Scientist: How does an antibody grip a surface made mostly of polar loops, where lysines mingle with acidic side chains and hydrophobic footholds are scarce? That is the problem posed by this site on ferrous iron transport protein A from an Ignavibacteria bacterium.

The target sequence is: MSLTEAYPEKKLRIVEIRSGREARRKLNAMGLHIDDFIIKLNSSKNGPVLLKNAFQDSQILAIGHNLAQKIFVEYE

The starting antibody Fv, numbered sequentially along each chain, is: VH: EVQLQQSGAELVRPGALVKLSCKASGFTFTDHSMHWVKQRPEQGLEWIGWIFIEHGITIYDPRFRGKASITADTSSNTAYLQLSSLTSEDAAVYYCATAGSGYFRTLDYWGQGTTLTVSA VL: DIQMTQSPSSLFASLGGKVTITCKASQDIEKFLAWFQHKPGKGPRLLIHYASTLQPGIPSRFSGSGSGRDYSFSISNLEPEDIATYYCLQNANGRTFGGGTKLEIK

Modelled complex:
């Protein structure tokens, strides 16, 4: 499912990024990679997605709605 | 049946530290978040923060950073709220609450509350 | 940081009557709003989630509505057991309670 559709407060794994290399480079620059585990923090489906790394104390990251729609996740 | 059983009332001195507990049963502890809420008679309900129990990742309301520390022990299914440098402003009833497993993540289940009294 | 403004802070009403409480959010919360009943000596009771969906076992005389930033909660056919303080809670980002509404019945 896309990151925008995922439930908050659950561990998610990034499984796919459906876009060109620029979008992947943006995410990598933010410290996000395929197979990373994250926690979605907010419930909004129509705005930015707020998230944290699931295993490390980290800053809250904000992912714009359009970019978040291209990120695909699974629970666990 | 989901149950959240909180520790008993506390009477503490200003400047001290206290650790309140919330024992969960009737659900898979690590699949849920635990939230803490402060209730003062004239201030109403105030959300303190929550913990992603499996890995101990926390989020706090800015007003409680430096005051509150939320932890969990998965071996005993118990969440904790630690309050430091206590003042009369910290005297309150404290609740633990967990979000349901559903889509909307409201605070479906609540503990009975723990009364904290801070005396000179 | 989402702020919630709840009105009024207190209400007096008659048995069998109807009351309405409002909450306004500082930004669009997309119906991620819940209503709670709180009585002294007990933990809060969830009444309504997602602005308008009643929790199981909650009487239909409790209702909620709204979208965007503006939400309301009503109790019809007031009963003595409805004496309580009522709170809205946003759960769009973190959690923020409204200031509460103390309901008294004369």
């Amino acid at each position: 499912m896309s990151l925008t559709e995922a439930y908050p407060e659950k561990k998610l794994r990034i499984v796919e990024i459906r876009s060109g290399r620029e979008a992947r480079r943006k995410l990598n620059a933010m410290g996000l990679h395929i197979d990373d585990f994250i926690i979605k923090l907010n419930s909004s489906k129509n705005g930015p997605v707020l998230l944290k790394n699931a295993f490390q104390d980290s800053q809250i990251l904000a992912i714009g709605h359009n970019l978040a729609q291209k990120i695909f996740v699974e629970y666990e | 049946e989901v149950q959240l059983q909180q520790s008993g009332a506390e009477l503490v001195r200003p400047g001290a530290l206290v650790k309140l507990s919330c024992k969960a049963s009737g659900f898979t502890f690590t699949d849920h978040s635990m939230h803490w809420v402060k209730q003062r008679p004239e201030q109403g309900l105030e959300w303190i923060g929550w913990i992603f129990i499996e890995h101990g990742i926390t989020i706090y309301d800015p007003r409680f950073r430096g005051k509150a520390s939320i932890t969990a022990d998965t071996s005993s299914n118990t969440a904790y709220l630690q309050l430091s440098s206590l003042t009369s402003e910290d005297a309150a009833v404290y609740y633990c609450a967990t979000a349901g497993s559903g889509y909307f993540r409201t605070l479906d289940y609540w503990g009975q509350g723990t009364t904290l009294t801070v005396s000179a | 940081d989402i702020q919630m403004t709840q009105s009024p802070s207190s209400l007096f009403a008659s048995l069998g009557g109807k009351v309405t409480i409002t909450c306004k959010a500082s930004q669009d919360i997309e119906k991620f709003l819940a209503w709670f009943q709180h009585k002294p000596g007990k933990g809060p009771r969830l009444l309504i989630h997602y602005a308008s969906t009643l929790q199981p076992g909650i009487p239909s005389r409790f209702s909620g509505s709204g979208s965007g930033r503006d939400y309301s909660f009503s109790i019809s056919n007031l009963e003595p057991e409805d004496i309580a303080t009522y709170y809205c809670l946003q759960n769009a980002n973190g959690r923020t309670f409204g200031g509460g509404t103390k309901l008294e019945i004369k």

Colleague: The structures are predicted, and every verdict on binding is computed from them rather than measured. At the start, heavy-chain Ser33 and His35 and light-chain Arg95 converge on target Glu9. The heavy-chain CDR-H2 loop covers target Lys11, Ile39 and Leu41, while the light chain meets the target loop around Ser43.

Scientist: What is your best estimate for heavy-chain isoleucine 57 to threonine with light-chain glutamate 30 to aspartate: stronger, weaker or unchanged binding?

Colleague: Much weaker, by this estimate. Heavy-chain Ile57 rests on target Ile39, Lys52 and Ala54, and light-chain Glu30 hydrogen-bonds to target Ser44, Lys45 and Asn46. The variant has no reliable pose. Lost hydrophobic surface or the acid's shorter reach could be responsible.

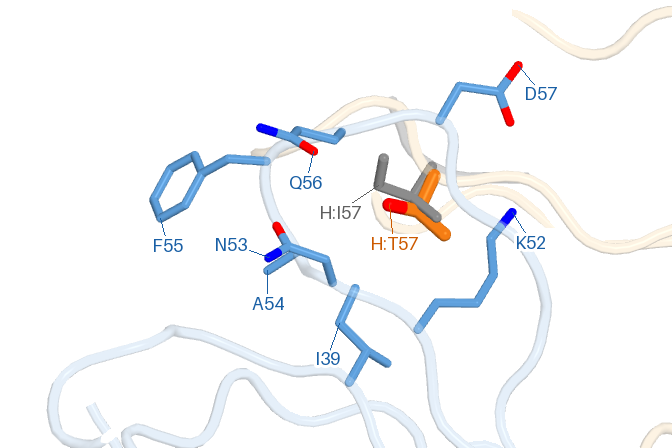
Heavy-chain isoleucine 57 to threonine near target Ile39, Lys52 and Ala54, with the old side chain gray, the new one orange and target residues blue. In every panel, a dashed line is a polar contact in that particular model; the description keeps to bonds found in a majority of the models.

Scientist: Is the light-chain arginine 95 to phenylalanine variant worse at binding than the running best, our starting design?

Colleague: Yes, it is predicted to be worse. The arginine forms a salt bridge with target Glu9, and without it the complex cannot be placed with confidence. Presumably the carboxylate needs a partner that a nonpolar ring cannot replace.

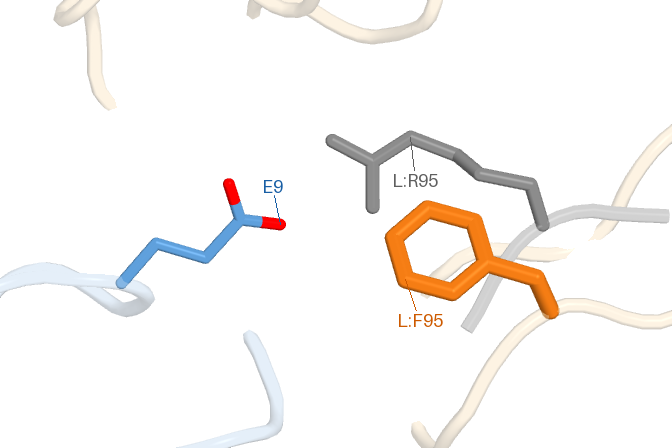
Light-chain arginine 95 to phenylalanine, with target Glu9.

Scientist: Judge heavy-chain histidine 55 to tyrosine: does binding drop?

Colleague: No, it holds about steady in the prediction. Histidine hydrogen-bonds to target Lys11 and lies against target Ala54 and Phe55. Tyrosine gives up that bond and packs against target Lys11, Ile39 and Ala54, apparently an even trade.

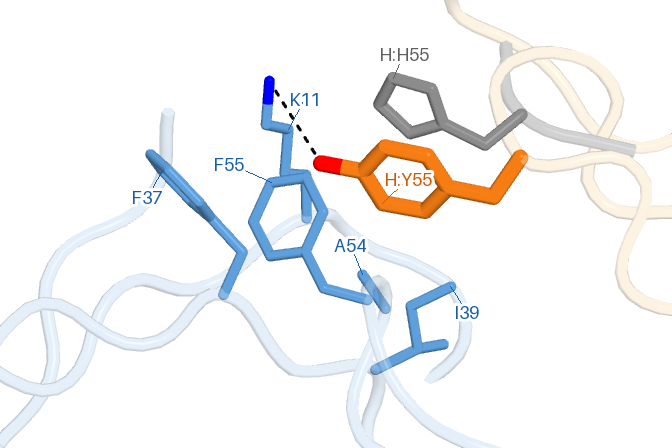
Heavy-chain histidine 55 to tyrosine, with target Lys11, Ile39, Ala54 and Phe55.

Scientist: True or false: heavy-chain histidine 55 to phenylalanine would favor binding.

Colleague: True, as modelled, and it becomes the running best. The ring trades the histidine's hydrogen bond for packing on target Lys11, Ile39 and Ala54, and heavy-chain Phe52 gains contact with target Glu9. Tyrosine touches the same residues, so the contacts leave their difference unexplained; its hydroxyl may be costly to shield from water.

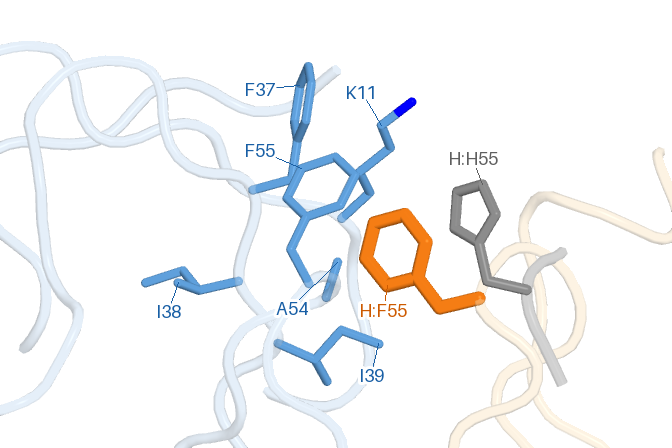
Heavy-chain histidine 55 to phenylalanine, with target Lys11, Ile39, Ala54 and Phe55.

Scientist: Does light-chain alanine 92 to serine strengthen, weaken or preserve binding?

Colleague: It roughly preserves it, by this estimate. Both residues make a backbone-to-backbone hydrogen bond with target Ser43, and the added hydroxyl finds no target partner.

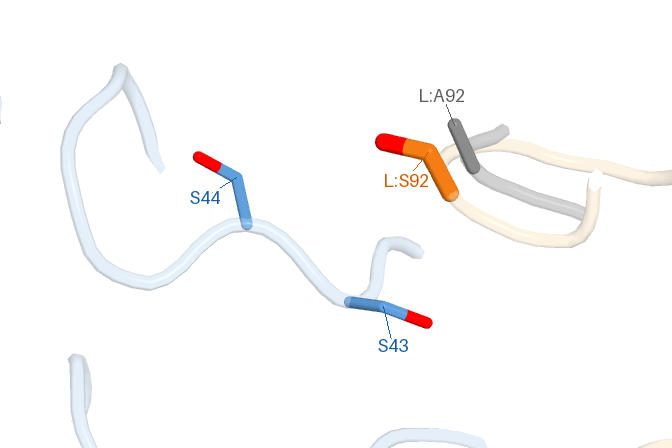
Light-chain alanine 92 to serine, with target Ser43 and Ser44.

Scientist: Is heavy-chain phenylalanine 55 to leucine worse than the running best?

Colleague: No, predicted binding is about equivalent. Leucine covers the same target Lys11, Ile39 and Ala54, so aromaticity seems unnecessary. Elsewhere, gains and losses may offset: heavy-chain Arg105 forms a salt bridge to target Glu9, for instance, while heavy-chain His35 loses its bond there. We keep phenylalanine.

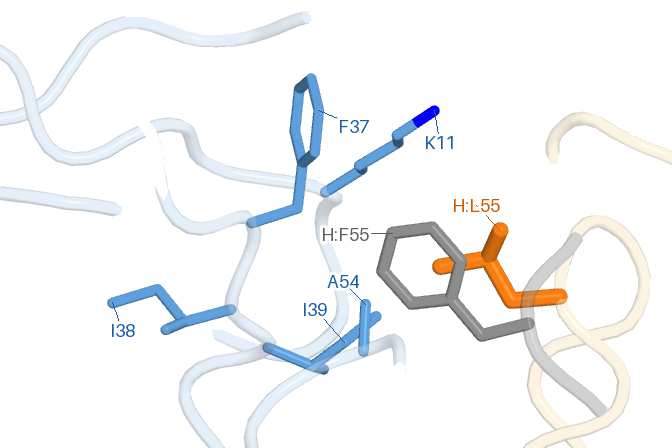
Heavy-chain phenylalanine 55 to leucine, with target Lys11, Ile39 and Ala54.

Scientist: With heavy-chain phenylalanine 52 to glycine, does binding drop?

Colleague: Yes, it drops in the model. The ring spans target Glu9, Lys10, Lys11 and Ile39, whereas glycine makes no lasting contact. Heavy-chain His35 also lets go of target Glu9, and heavy-chain Trp50 of target Leu41. A new salt bridge from heavy-chain Arg105 to target Glu9 apparently cannot make up for that.

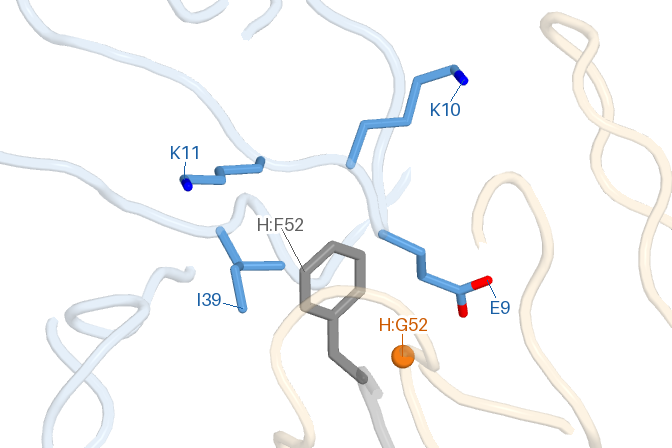
Heavy-chain phenylalanine 52 to glycine, with target Glu9, Lys10, Lys11 and Ile39.

Scientist: True or false: heavy-chain tyrosine 103 to histidine would favor binding.

Colleague: False; predicted binding is essentially unaffected. Both rings lie against target Tyr7. Histidine adds a hydrogen bond to it, but that may merely replace a bond to water. Tyrosine stays.

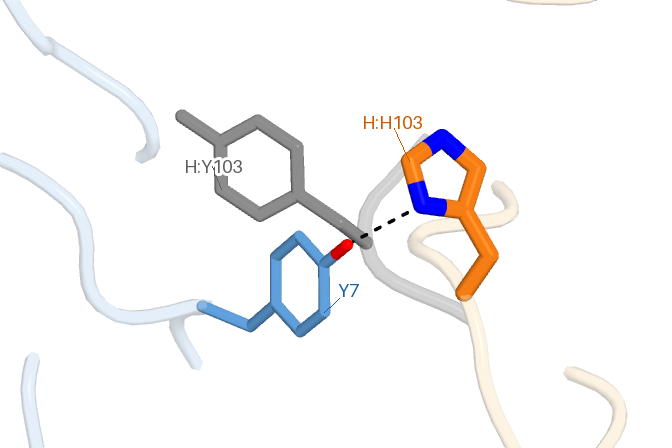
Heavy-chain tyrosine 103 to histidine near target Tyr7, with the old binder laid onto the new pose.

Scientist: What is your estimate for heavy-chain arginine 105 to asparagine?

Colleague: It strengthens binding, by this estimate, and is carried forward. In the running best, the arginine has no persistent target contact. Asparagine nestles against target Pro8 and Glu9 and hydrogen-bonds to the latter. A short, neutral amide probably settles more easily than a long, flexible cation, especially with target Lys10 nearby.

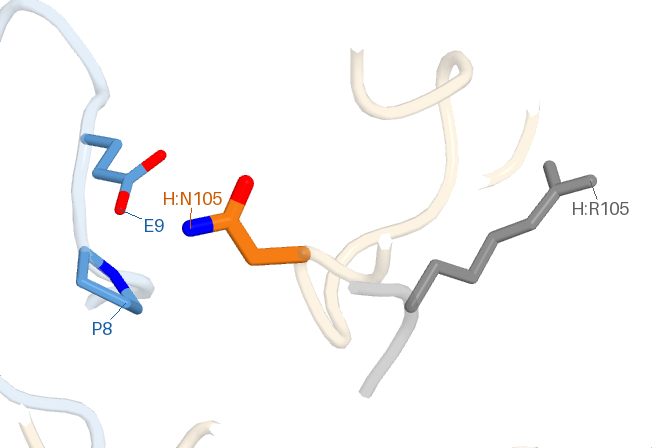
Heavy-chain arginine 105 to asparagine, with target Pro8 and Glu9.

Scientist: Is the design with heavy-chain aspartate 31 to glutamine and phenylalanine 55 to glycine worse than the running best?

Colleague: No, it is predicted to be better, and we keep both. Neither residue at heavy-chain position 31 holds on to the target. Glycine gives up the ring's packing and only grazes target Ala54 and Phe55. However, heavy-chain Glu54 now reaches target Phe55, and heavy-chain Ile57 reaches target Ala54 and Gln56, though heavy-chain Phe52 leaves target Glu9 and Lys10. The loop may be reseating, but neither substitution can be credited alone.

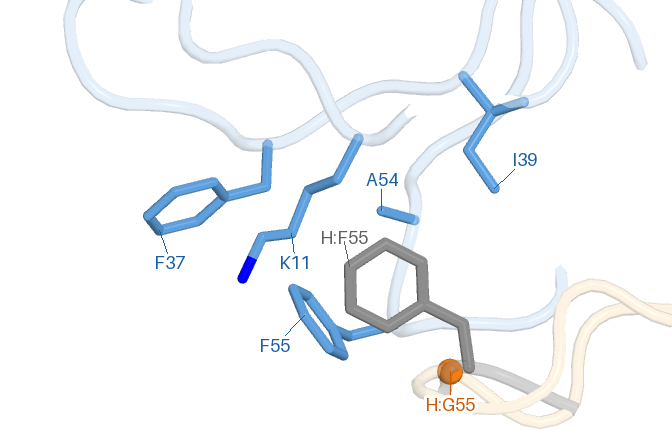
Heavy-chain phenylalanine 55 to glycine, with target Lys11, Ile39, Ala54 and Phe55.

Scientist: Judge heavy-chain phenylalanine 52 to leucine together with asparagine 105 to tryptophan: does binding drop?

Colleague: Yes, computed binding drops sharply. Leucine keeps target Ile39 but loses Lys11, and tryptophan fails to replace the asparagine's bond to target Glu9. Heavy-chain His35 loses its own bond to that glutamate, and heavy-chain Glu54 its packing on target Lys11 and Phe55. Either substitution, or both, could be to blame.

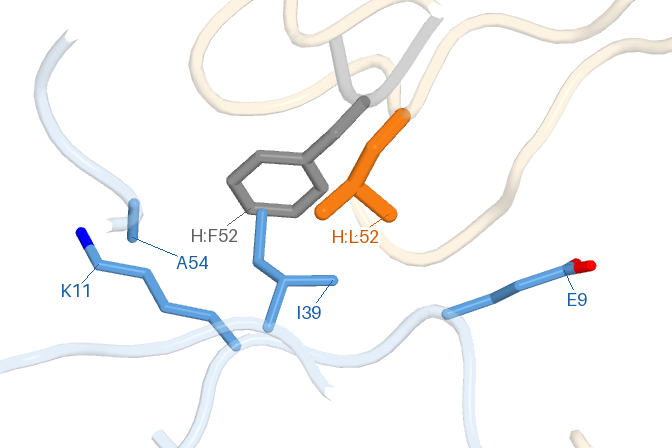
Heavy-chain phenylalanine 52 to leucine, with target Glu9, Lys11 and Ile39.

Scientist: True or false: light-chain alanine 92 to phenylalanine would favor binding.

Colleague: False; it makes little predicted difference, so alanine remains. The backbone bond to target Ser43 persists, and the ring adds packing on target Ser44. With alanine, serine and phenylalanine faring alike, the backbone seems to be what counts here.

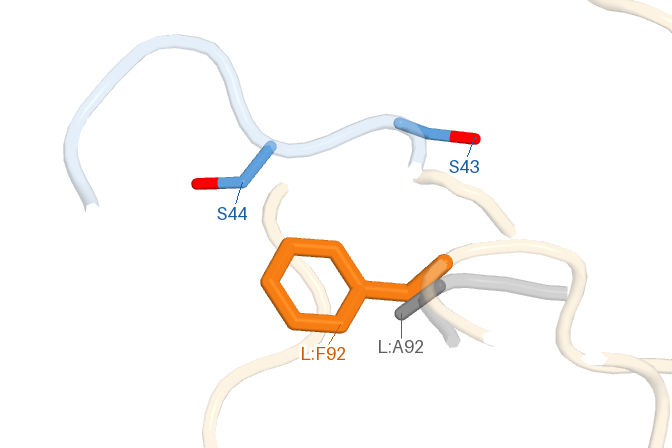
Light-chain alanine 92 to phenylalanine, with target Ser43 and Ser44.

Scientist: Would heavy-chain isoleucine 59 to proline strengthen, weaken or preserve binding?

Colleague: Weaken it greatly, by this estimate. Isoleucine makes a hydrophobic contact with target Leu41 that proline does not keep, and heavy-chain Ile57 slips off target Gln56. Proline also lacks a backbone NH and may distort this stretch of CDR-H2. Light-chain Glu30 gains a bond to the backbone of target Asn46, apparently small compensation.

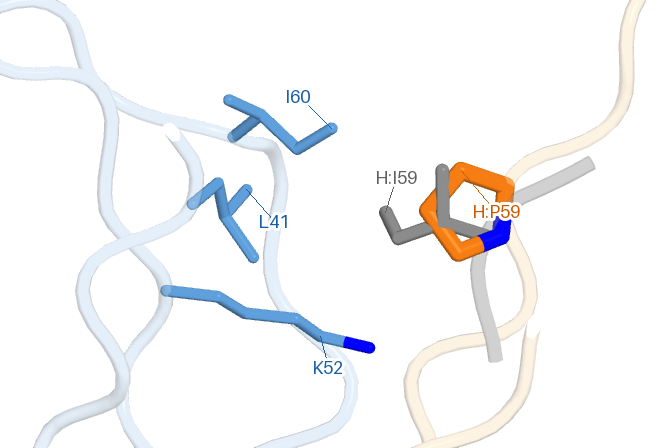
Heavy-chain isoleucine 59 to proline, with target Leu41, Lys52 and Ile60.

Scientist: Is heavy-chain serine 33 to tryptophan, combined with heavy-chain isoleucine 57 to aspartate, worse than the running best?

Colleague: Yes, far worse in the prediction. The serine hydrogen-bonds to target Glu9, and the isoleucine lies against target Lys52, Ala54, Gln56 and Asp57. No dependable pose emerges for the variant. Tryptophan could crowd the glutamate, and the new carboxylate could repel target Asp57, but the effects cannot be separated.

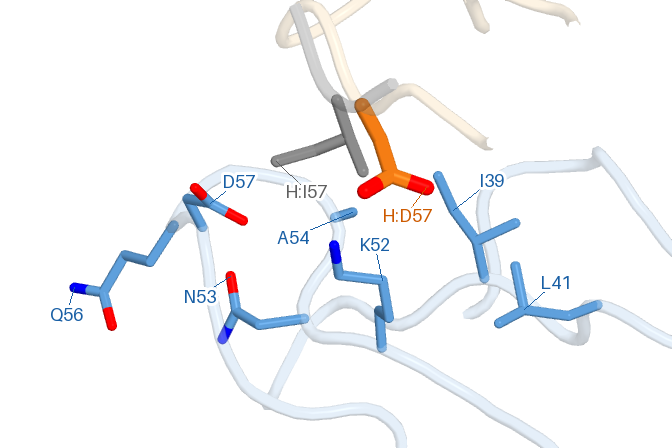
Heavy-chain isoleucine 57 to aspartate near target Lys52, Ala54, Gln56 and Asp57, with the variant laid onto the earlier design's pose.

Scientist: And heavy-chain isoleucine 53 to proline: does binding drop?

Colleague: No, predicted binding climbs, making this the running best. Neither residue has a stable target contact, but others gain: heavy-chain His32 hydrogen-bonds to target Lys10, while heavy-chain Ser33 packs against target Glu9 and heavy-chain Trp50 hydrogen-bonds to it. Proline restricts the backbone, so it may hold CDR-H2 in a shape that suits the site.

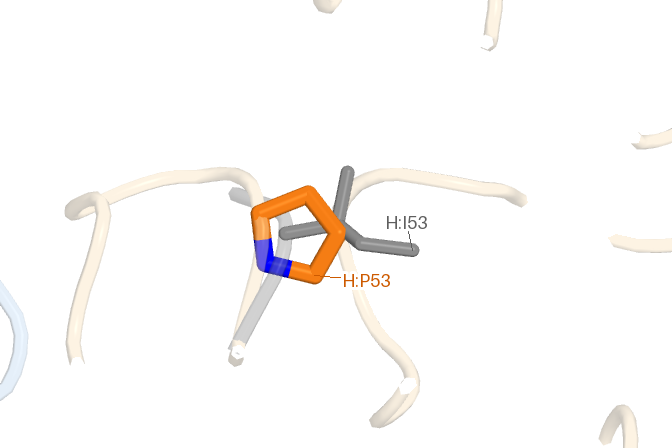
Heavy-chain isoleucine 53 to proline, with no target residue close enough to be drawn.

Scientist: True or false: changing heavy-chain glycine 56 to leucine and glycine 102 to leucine would favor binding.

Colleague: False; the pair is expected to disfavor it. Heavy-chain Gly56 brushes target Asp57, and its replacement gains no firm contact. In CDR-H3, Leu102 packs on target Lys10 but loses the glycine's backbone bond to it, and neighboring Tyr103 comes away from target Lys10 and Tyr75. One or both loops may need glycine's small size or backbone freedom.

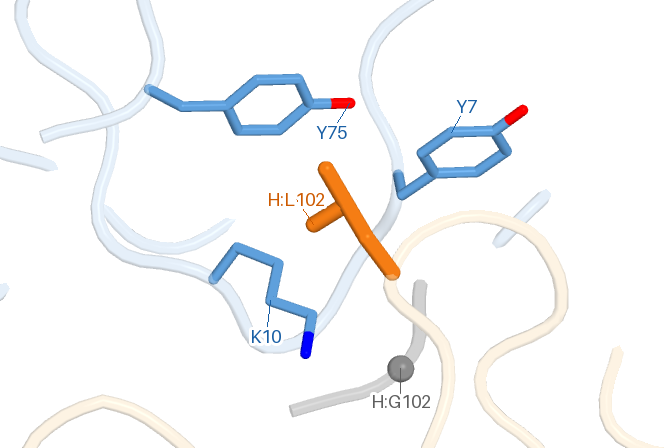
Heavy-chain glycine 102 to leucine, with target Tyr7, Lys10 and Tyr75.

Scientist: What is your best estimate for heavy-chain phenylalanine 52 to glutamine?

Colleague: It weakens binding, by this estimate. The ring covers target Lys10, Lys11 and Ile39, while glutamine retains only Ile39. Heavy-chain Ile57 loses target Gln56 and Asp57, and heavy-chain Thr58 its backbone bond to target Lys52, although heavy-chain Gln31 gains one to target Lys10. Taken with the glycine and leucine designs, this suggests that a broad ring suits the lysines' hydrocarbon stems.

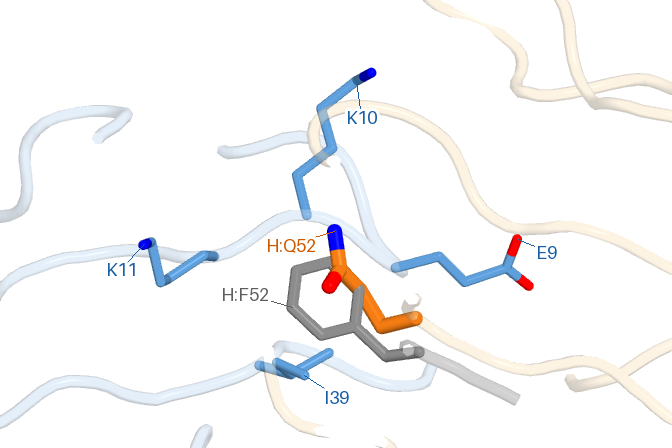
Heavy-chain phenylalanine 52 to glutamine, with target Glu9, Lys10, Lys11 and Ile39.

Scientist: Which design is best overall?

Colleague: The one with four heavy-chain substitutions from the start: aspartate 31 to glutamine, isoleucine 53 to proline, histidine 55 to glycine and arginine 105 to asparagine. Its modelled interface is confident, and it is predicted to bind far better than the starting design.

Its sequences are: VH: EVQLQQSGAELVRPGALVKLSCKASGFTFTQHSMHWVKQRPEQGLEWIGWIFPEGGITIYDPRFRGKASITADTSSNTAYLQLSSLTSEDAAVYYCATAGSGYFNTLDYWGQGTTLTVSA VL: DIQMTQSPSSLFASLGGKVTITCKASQDIEKFLAWFQHKPGKGPRLLIHYASTLQPGIPSRFSGSGSGRDYSFSISNLEPEDIATYYCLQNANGRTFGGGTKLEIK

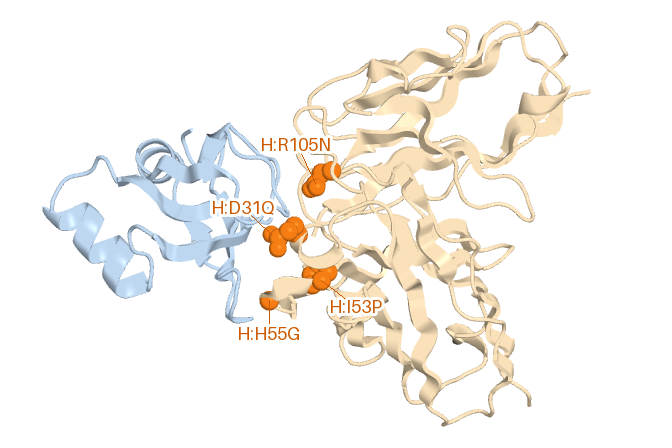
The whole final complex, with the target pale blue, the binder pale orange and side chains that differ from the start as orange spheres.

Scientist: So what does this target want from a binder?

Colleague: The predictions favor surrounding target Glu9 with hydrogen-bond donors, namely heavy-chain Ser33, His35, Trp50 and Asn105, plus the positive charge of light-chain Arg95. They favor an aromatic ring at heavy-chain 52 across target Lys10, Lys11 and Ile39, with heavy-chain Glu54 pairing with that Lys11. Isoleucines at heavy-chain 57 and 59 cover target Ile39 and Leu41, and proline at heavy-chain 53 seems to help through loop shape. The light chain holds the target Ser43 loop through Glu30 and the backbone of residues 91 and 92.

There is latitude at light-chain 92 and heavy-chain 55, and either ring tried suits heavy-chain 103. The predictions argue against shrinking heavy-chain Phe52, making light-chain 95 nonpolar or putting proline at heavy-chain 59. Less certainly, because these substitutions come in pairs, they also discourage polar residues at heavy-chain 57, a shorter acid at light-chain 30, and bulk at heavy-chain 33, 56, 102 or 105.